# Substitutions in a minibinder against a MaoC-like domain protein

The target is a bacterial MaoC-like domain-containing protein.

Target sequence: MEKPYSTEIENIEDLDKYLGKEIGISKWFNMSQDKVNEFAELTEDKQWIHIDQEKAAKYSPYKKTIAHGFHVLSYASQVVFQTLKINNIALAVNYGLEKVRFPNATPAESKFRGRVSLIKIEKVTGGAKYTFKIIFEVDGEIKPVCVAETISLIYSLPS

Starting binder sequence: SSKNELNLFGDVYIMPPDISNEDLAKVMKIAAEQVLKDDGLGDIPIRVTAYREDGEPIVIIEAVQ

Folding the sequences together gives this model.
């Protein structure tokens, strides 16, 4: 429906005018069963609701296997990179998170994407902390599957 | 010695691959000082050294006595 888009700025200070606004929508990602299985192996979380397609079809309220919530969240940095391009930065620190919620499941074999807004700016010596709200959505669903507030600490090239 | 070395960043991106060692040390120092301040350790003086090994940036953050 809505097409992916990004915001491109020359200097980090130009981002200030986007406070309170959506800044981009990432491309769609595929949440294949193979990716879910790889994440399950990597994280040692092999609960049947993620990896057992027959049991999920019969007993899961979702009638399909579902991705791990943290797997969806793990796309946050890539989503920000796809939606915000800043030409004159030196360093971006993945500082942390404020708040994360998982309001609905991400079914295996679905497409999902991130919608990014800038919700907070905190100036620091030589740079700034930016809090981005990322709403992860699944194609064909209204309810988001992850709502995350990510914090980036960003510095420009020295003068 | 490794006893003075600090690990202050879990995840960081150095955006221009050709950033000078001097500029890298500067920005890493500023960022490290902010993290220390946020954690209530802003009184710890630090030294940051940046260099290249086989073309890859190496950054060392040390507490200063």
């Amino acid at each position: 429906m809505e097409k992916p888009y990004s915001t491109e700025i020359e200097n980090i200070e130009d981002l200030d005018k986007y406070l309170g606004k959506e800044i981009g929508i990432s491309k769609w990602f595929n949440m294949s069963q193979d990716k879910v299985n790889e994440f399950a192996e990597l994280t040692e979380d092999k609960q049947w609701i993620h990896i057992d397609q027959e049991k999920a079809a019969k007993y899961s309220p979702y009638k399909k296997t579902i991705a791990h919530g943290f797997h969806v969240l793990s796309y946050a940095s890539q989503v920000v990179f796809q939606t915000l391009k800043i030409n004159n930065i030196a360093l971006a620190v993945n500082y942390g998170l404020e708040k994360v919620r998982f309001p609905n499941a991400t079914p295996a074999e679905s497409k999902f994407r991130g919608r990014v807004s800038l919700i907070k700016i905190e100036k620091v010596t030589g740079g700034a902390k930016y809090t981005f709200k990322i709403i992860f959505e699944v194609d064909g669903e209204i309810k988001p599957v992850c709502v995350a507030e990510t914090i980036s600490l960003i510095y420009s090239l020295p003068s | 010695s490794s006893k003075n070395e600090l690990n202050l960043f879990g995840d960081v991106y150095i955006m221009p691959p050709d950033i000078s060692n001097e500029d890298l040390a500067k920005v890493m120092k500023i960022a490290a000082e902010q993290v220390l301040k946020d954690d209530g350790l802003g009184d710890i003086p630090i030294r940051v050294t940046a260099y290249r090994e086989d073309g890859e940036p190496i950054v060392i953050i040390e507490a200063v006595q």

All structures and outcomes here are computed by a prediction model rather than measured, and real binding may differ.

## The first strand, its flanking loops and the helix

The first variant combines D11->E, in the loop before the binder's first strand, with A31->Y, in its helix, and is predicted to be neutral. The model cannot place the binder on the target with confidence either before or after, so there are no contacts to interpret. The starting sequence remains the best design so far.

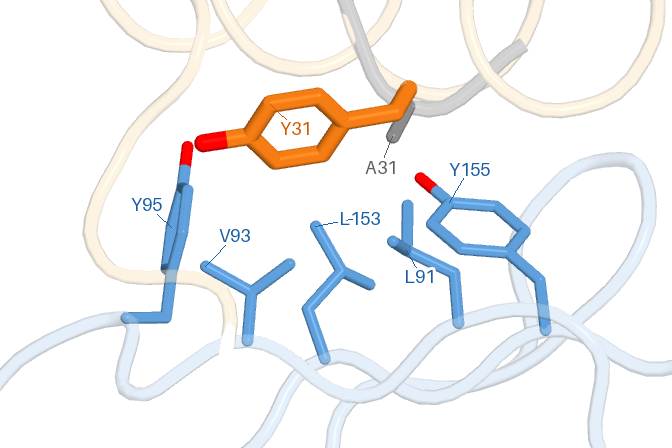
A31->Y with target L91, V93, Y95, L153 and Y155, showing the old side chain in gray, the new one in orange and the target's residues in blue. Each close-up shows one of several predicted models, with close polar atoms joined by dashes; only those that persist from model to model count as bonds in the text.

With D11->Y, I14->Y in the first strand and D23->M in the helix, the design is expected to be a weaker binder than the start. Two acidic side chains give way to larger, more hydrophobic ones, but the binder's placement stays uncertain and the cause of the decline cannot be traced. None of these substitutions is kept.

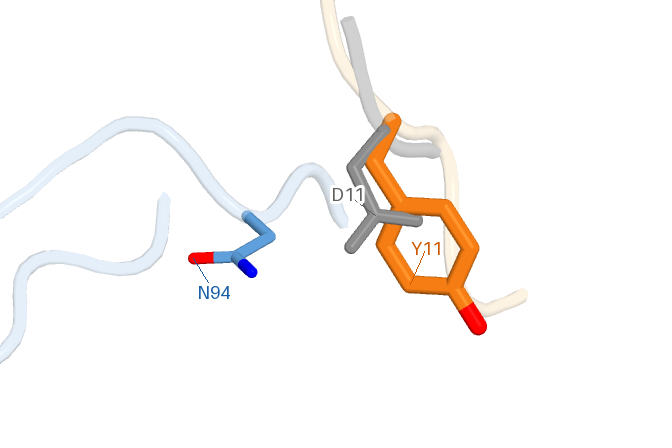
D11->Y beside target N94.

Combining D11->E and A31->Y with P16->A, in the loop after the strand, is predicted to be advantageous. The binder now has a defined position. Its E11 lies against target N94, with hydrogen bonding that includes a backbone-to-backbone link, and its Y31 rests on target V93, L153 and Y155. A16 only grazes target I89, A90 and L157.

P16->A is all that separates this variant from the first, so it makes the difference in this background. Proline restricts the backbone, and removing it may let the neighboring residues settle along the target's strand. All three substitutions are carried forward.

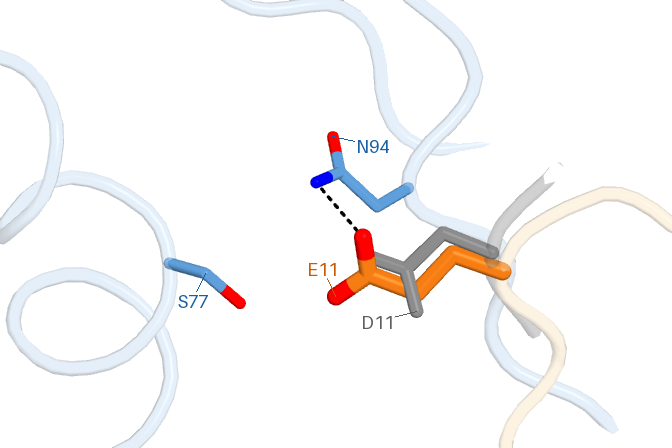
D11->E with target S77 and N94.

M15->F, just past the binder's strand, is predicted to be severely damaging. Methionine nestles against target I89, A90, L91 and A92, and its backbone hydrogen-bonds to that of A90. With phenylalanine, the model no longer finds a reliable placement for the binder. Both side chains are hydrophobic, so the likely problem is shape: a flexible chain can follow a surface that a rigid ring cannot. M15 stays.

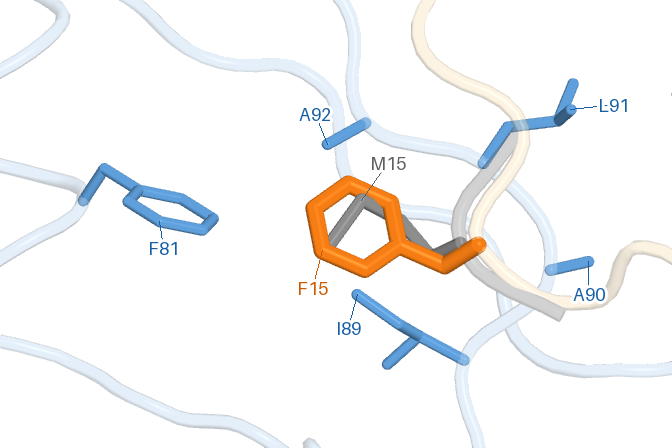
M15->F with target F81, I89, A90, L91 and A92.

## Where the binder's helix meets the target's strands

Pairing V12->L in the strand with Y31->D in the helix is predicted to be tolerated, with no real gain over the best design so far. Leucine touches target L91 and V93, as valine does. Aspartate gives up the tyrosine's contacts with target V93 and L153, but stays against Y155 and forms a hydrogen bond to it. Binder Y13 also loses its packing against target F81 and A92. The new bond may offset these losses, though the two substitutions cannot be judged separately. Neither is adopted.

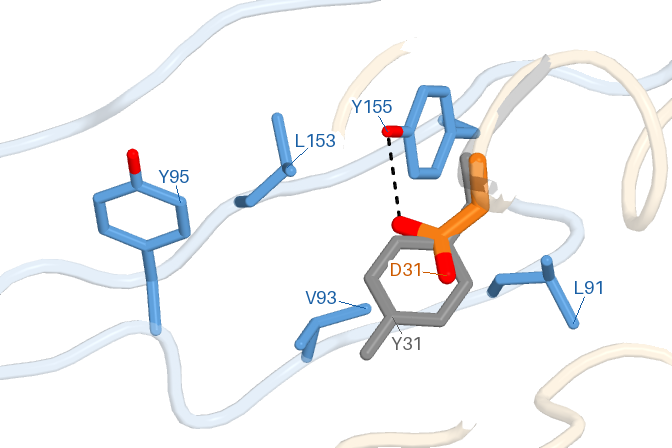
Y31->D with target L91, V93, Y95, L153 and Y155.

The helix substitution I30->L is predicted to be helpful. Both isomers sit against target T125 and Y155, but with leucine the binder's backbone also hydrogen-bonds to Y155. Leucine branches farther from the backbone and generally suits a helix better, which may allow a closer fit here. This becomes the best design so far.

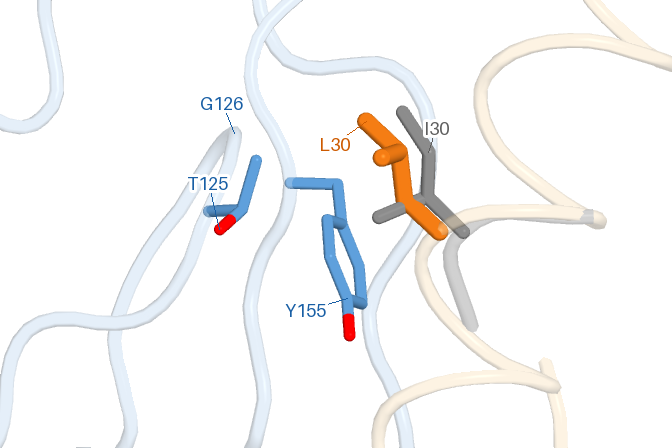
I30->L with target T125, G126 and Y155.

Reverting the neighboring position with Y31->A makes the design less likely to bind, by the model. Alanine still touches target Y155 but cannot reach V93 or L153, and a new contact between binder F9 and target V93 does not make up for it. This single change supports a real role for the tyrosine, which is retained. Alanine offers neither the ring's broad surface nor the hydrogen bond seen with aspartate, which may be why it falls short.

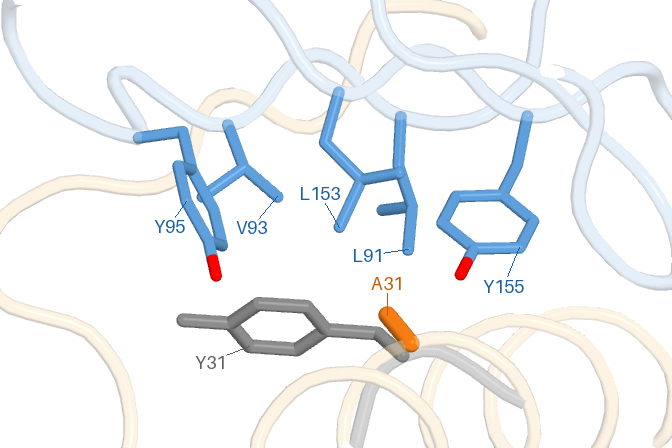
Y31->A with target L91, V93, Y95, L153 and Y155.

## The rim and the two ends of the helix

S2->D, near the binder's N-terminus, and K26->R, in the helix, are together predicted to be harmless. Position 2 has no lasting contact with the target in either form, and arginine at 26 skims target P158 just as lysine does. Binder A16 moves into firmer contact with target L157, without evident benefit. The best design so far is unchanged.

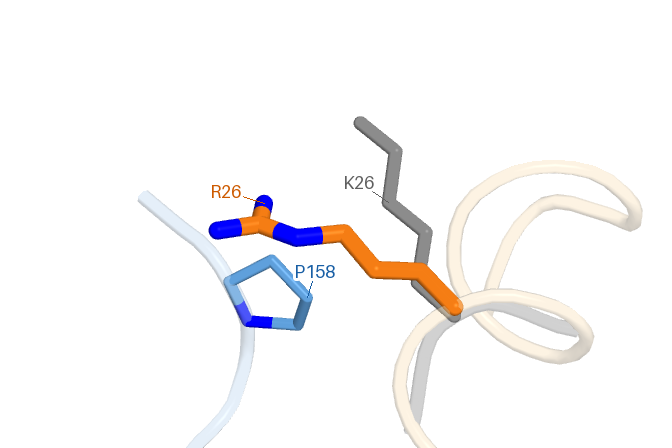
K26->R beside target P158.

A variant carrying E11->Y, I14->Y and, late in the helix, D38->K is expected to be a much weaker binder. Y11 preserves the backbone link to target N94 but loses the glutamate's other hydrogen bonding and packing there. Binder D38 forms a hydrogen bond to target Y95 and a salt bridge with K129. Lysine makes neither, and it brings a positive charge to a site that already has one.

The strand also appears to shift. Binder Y14 meets target I89 and bonds to the backbone of A92, while Y13 gains contacts with target V93, N94 and S152. Meanwhile binder V12 leaves target V93, and M15 loses both I89 and its backbone bond to A90. Any of these changes could contribute, and the variant is dropped.

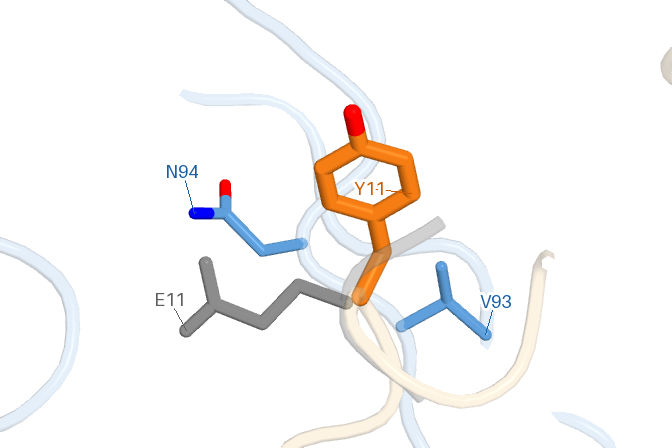
E11->Y with target V93 and N94.

I14->V, together with D23->I and D38->S at opposite ends of the helix, is predicted to be harmful. Valine at 14 brushes target A90 and L91 as isoleucine does, and position 23 remains against target P158. The short, uncharged S38, however, loses the bonds to target Y95 and K129. Binder L30 also loses its hydrogen bond to target Y155, while A16 gains contact with L157. The missing acid at 38 is a plausible cause, though it is not tested alone. These substitutions are set aside.

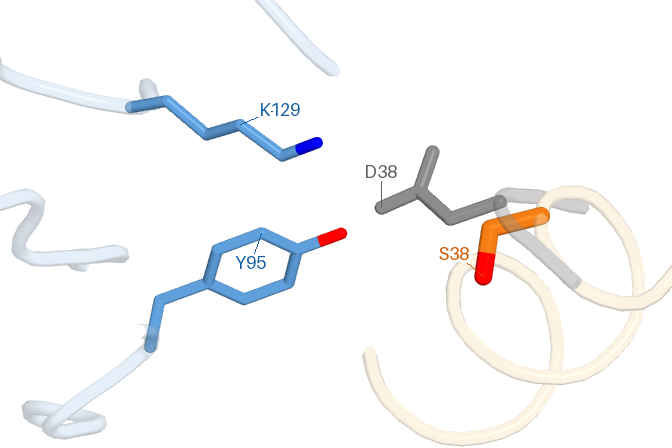
D38->S with target Y95 and K129.

For A16->K, the prediction is that the substitution is tolerated but brings no advantage. Alanine makes only glancing contact with target I89, A90 and L157, whereas the longer lysine lies against L157. Since two such different side chains perform alike, the earlier gain at this position probably comes from removing proline more than from any particular contact. A16 is kept.

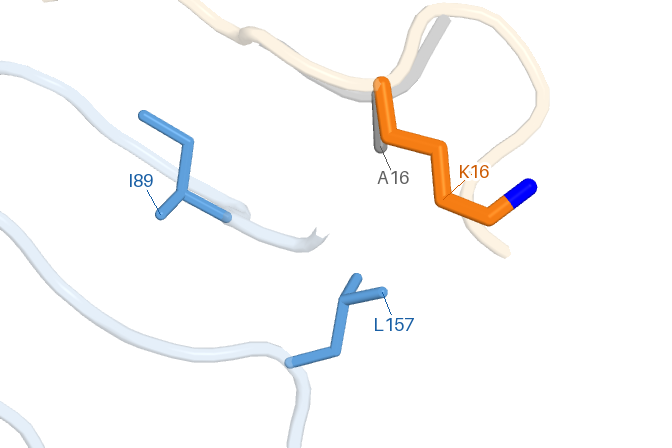
A16->K with target I89 and L157.

Three helix substitutions, D23->T, L30->Q and Q34->M, leave the design less likely to bind, by the model. Threonine keeps the contact with target P158. Glutamine at 30 still touches target T125 and Y155, but the backbone hydrogen bond to Y155 disappears. Methionine at 34 extends the glutamine's contact with target V124 to Y95 and L153, and binder A16 again reaches L157. The wider hydrophobic contact may be outweighed by the lost bond and a more polar residue at 30. The best design so far stands.

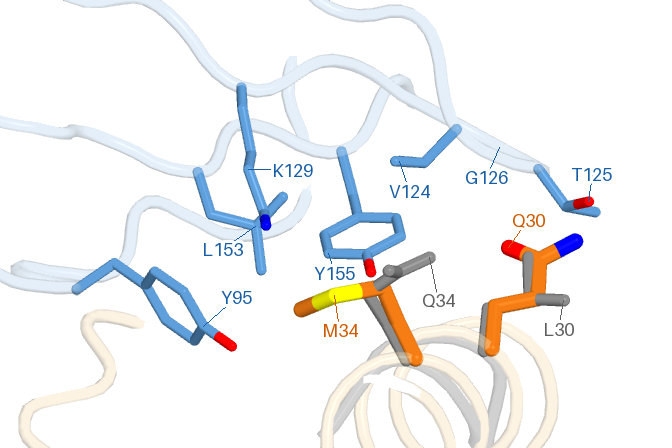
Q34->M and L30->Q with target Y95, V124, T125, G126, K129, L153 and Y155.

## The strand pairing and the helix face beside it

Y13->L in the strand, with M15->V just beyond it, is predicted to be very damaging. Leucine keeps the tyrosine's contact with target F81 and its backbone bond to A92, and also touches N94. Valine is left with only faint contact to target A90 and L91, without the methionine's packing or its backbone bond to A90. Binder I14 moves onto target I89 and A92, bonding to the latter's backbone, and V12 slips off V93. The short, branched valine probably fails to anchor the end of the strand, although Y13->L may share the responsibility. Neither is carried forward.

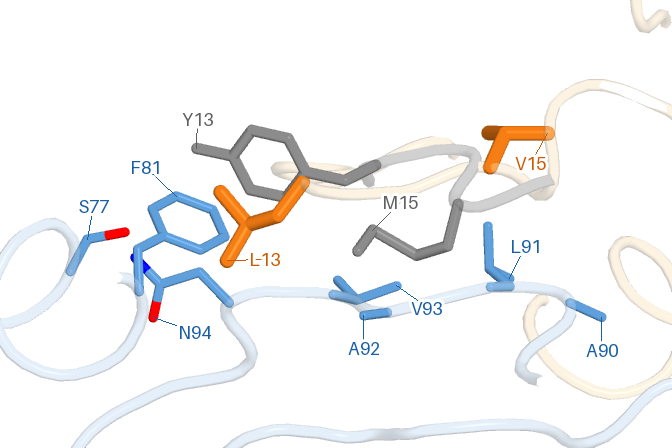
Y13->L and M15->V with target S77, F81, A90, L91, A92, V93 and N94.

With V35->D in the helix, the design is expected to be a far weaker binder. Valine only grazes target Y95, whereas aspartate hydrogen-bonds to it, and binder Y31 gains contact with Y95 too. These contacts do not explain the loss. Aspartate is a poor helix former and is costly to shield from water, so it may disturb the binder's own structure. V35 remains.

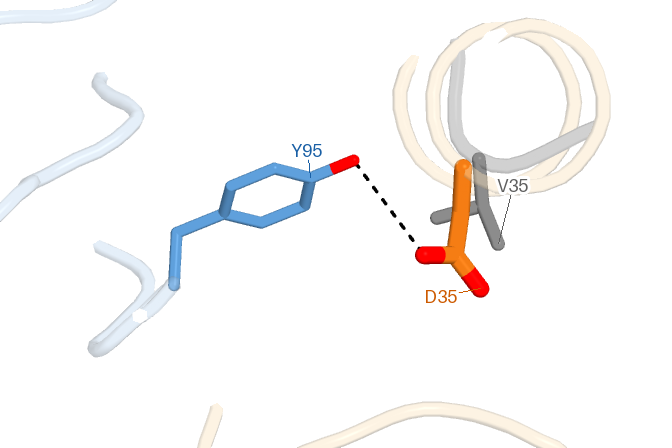
V35->D beside target Y95.

Introducing two phenylalanines, through E11->F in the loop and L30->F in the helix, is predicted to be strongly harmful. F11 loses all hydrogen bonding to target N94 and makes only light contact with A92, V93 and N94. F30 adds target G126 to its contacts with T125 and Y155, but loses the backbone bond to Y155. Binder A16, Y31 and Q34 pick up target L157, Y95 and L153, respectively. The added packing seems a poor exchange for the hydrogen bonds, though the damage cannot be assigned to one position. Both substitutions are discarded.

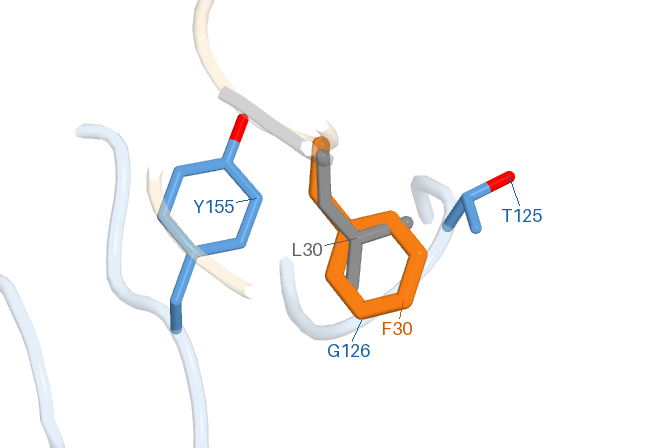
L30->F with target T125, G126 and Y155.

## The binder's surface around the interface

E56->K and I58->R, both in the binder's third strand, are predicted to be helpful as a pair. Neither position makes a persistent contact with the target before or after, so direct contacts offer no explanation. The added positive charge could affect the binder's fold or its long-range electrostatics, but that is conjecture. Both join the best design so far.

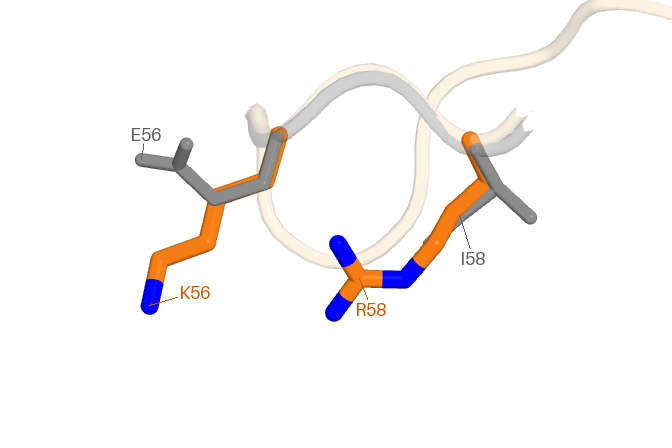
E56->K and I58->R, with no target residue close enough to be drawn.

In the helix, K26->R combined with E33->R is predicted to be harmless, with no improvement. Arginine at 26 lies against target P158, as lysine does in this background, and position 33 stays out of steady contact. More positive charge is therefore not a general route to improvement, and these substitutions are not kept.

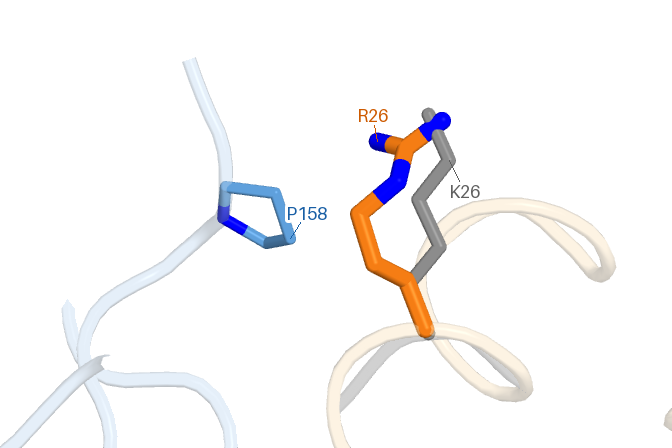
K26->R beside target P158.

## What the target wants from a binder

The best design overall carries D11->E, P16->A, I30->L, A31->Y, E56->K and I58->R. It is expected to be a much stronger binder than the start, and its interface is modelled with confidence.

Final binder sequence: SSKNELNLFGEVYIMAPDISNEDLAKVMKLYAEQVLKDDGLGDIPIRVTAYREDGKPRVIIEAVQ

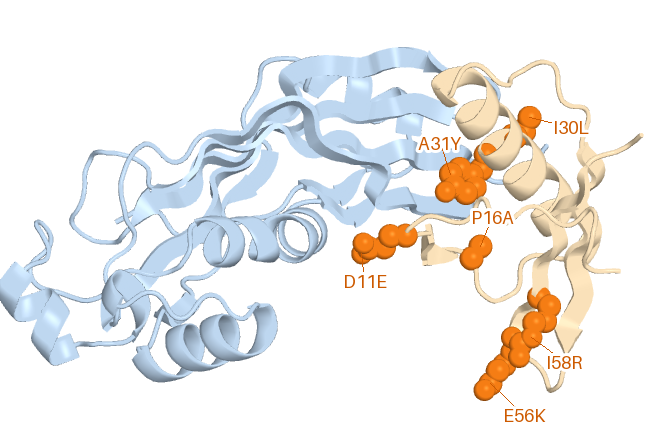
The final complex, with the target in pale blue, the binder in pale orange and the side chains that differ from the start as orange spheres.

The predictions favor a binder that pairs its backbone with the target's strand from A90 to N94, through binder positions 11, 13 and 15. They favor glutamate at 11 for hydrogen bonding to target N94, an aliphatic residue at 12 against L91 and V93, tyrosine at 13 against F81 and A92, and a flexible methionine at 15 along I89 to A92. Alanine and lysine both serve at 16.

On the helix, they favor leucine at 30 against target T125 and Y155, tyrosine at 31 over V93, L153 and Y155, and aspartate at 38 for Y95 and K129. Binder I19, D23, K26, V27, M28 and Q34 complete the interface around target A90, L91, V124, L157 and P158. Away from it, K56 and R58 are favored together for reasons that remain unclear.

The clearest choices to avoid, by these predictions, are phenylalanine at 15, proline at 16, alanine at 31 and aspartate at 35. Aromatic residues at 11, glutamine or phenylalanine at 30, and loss of the acid at 38 also look unfavorable, though they appear only in combinations. Overall, the model favors preserving the strand pairing and the existing polar bonds over simply adding contacts.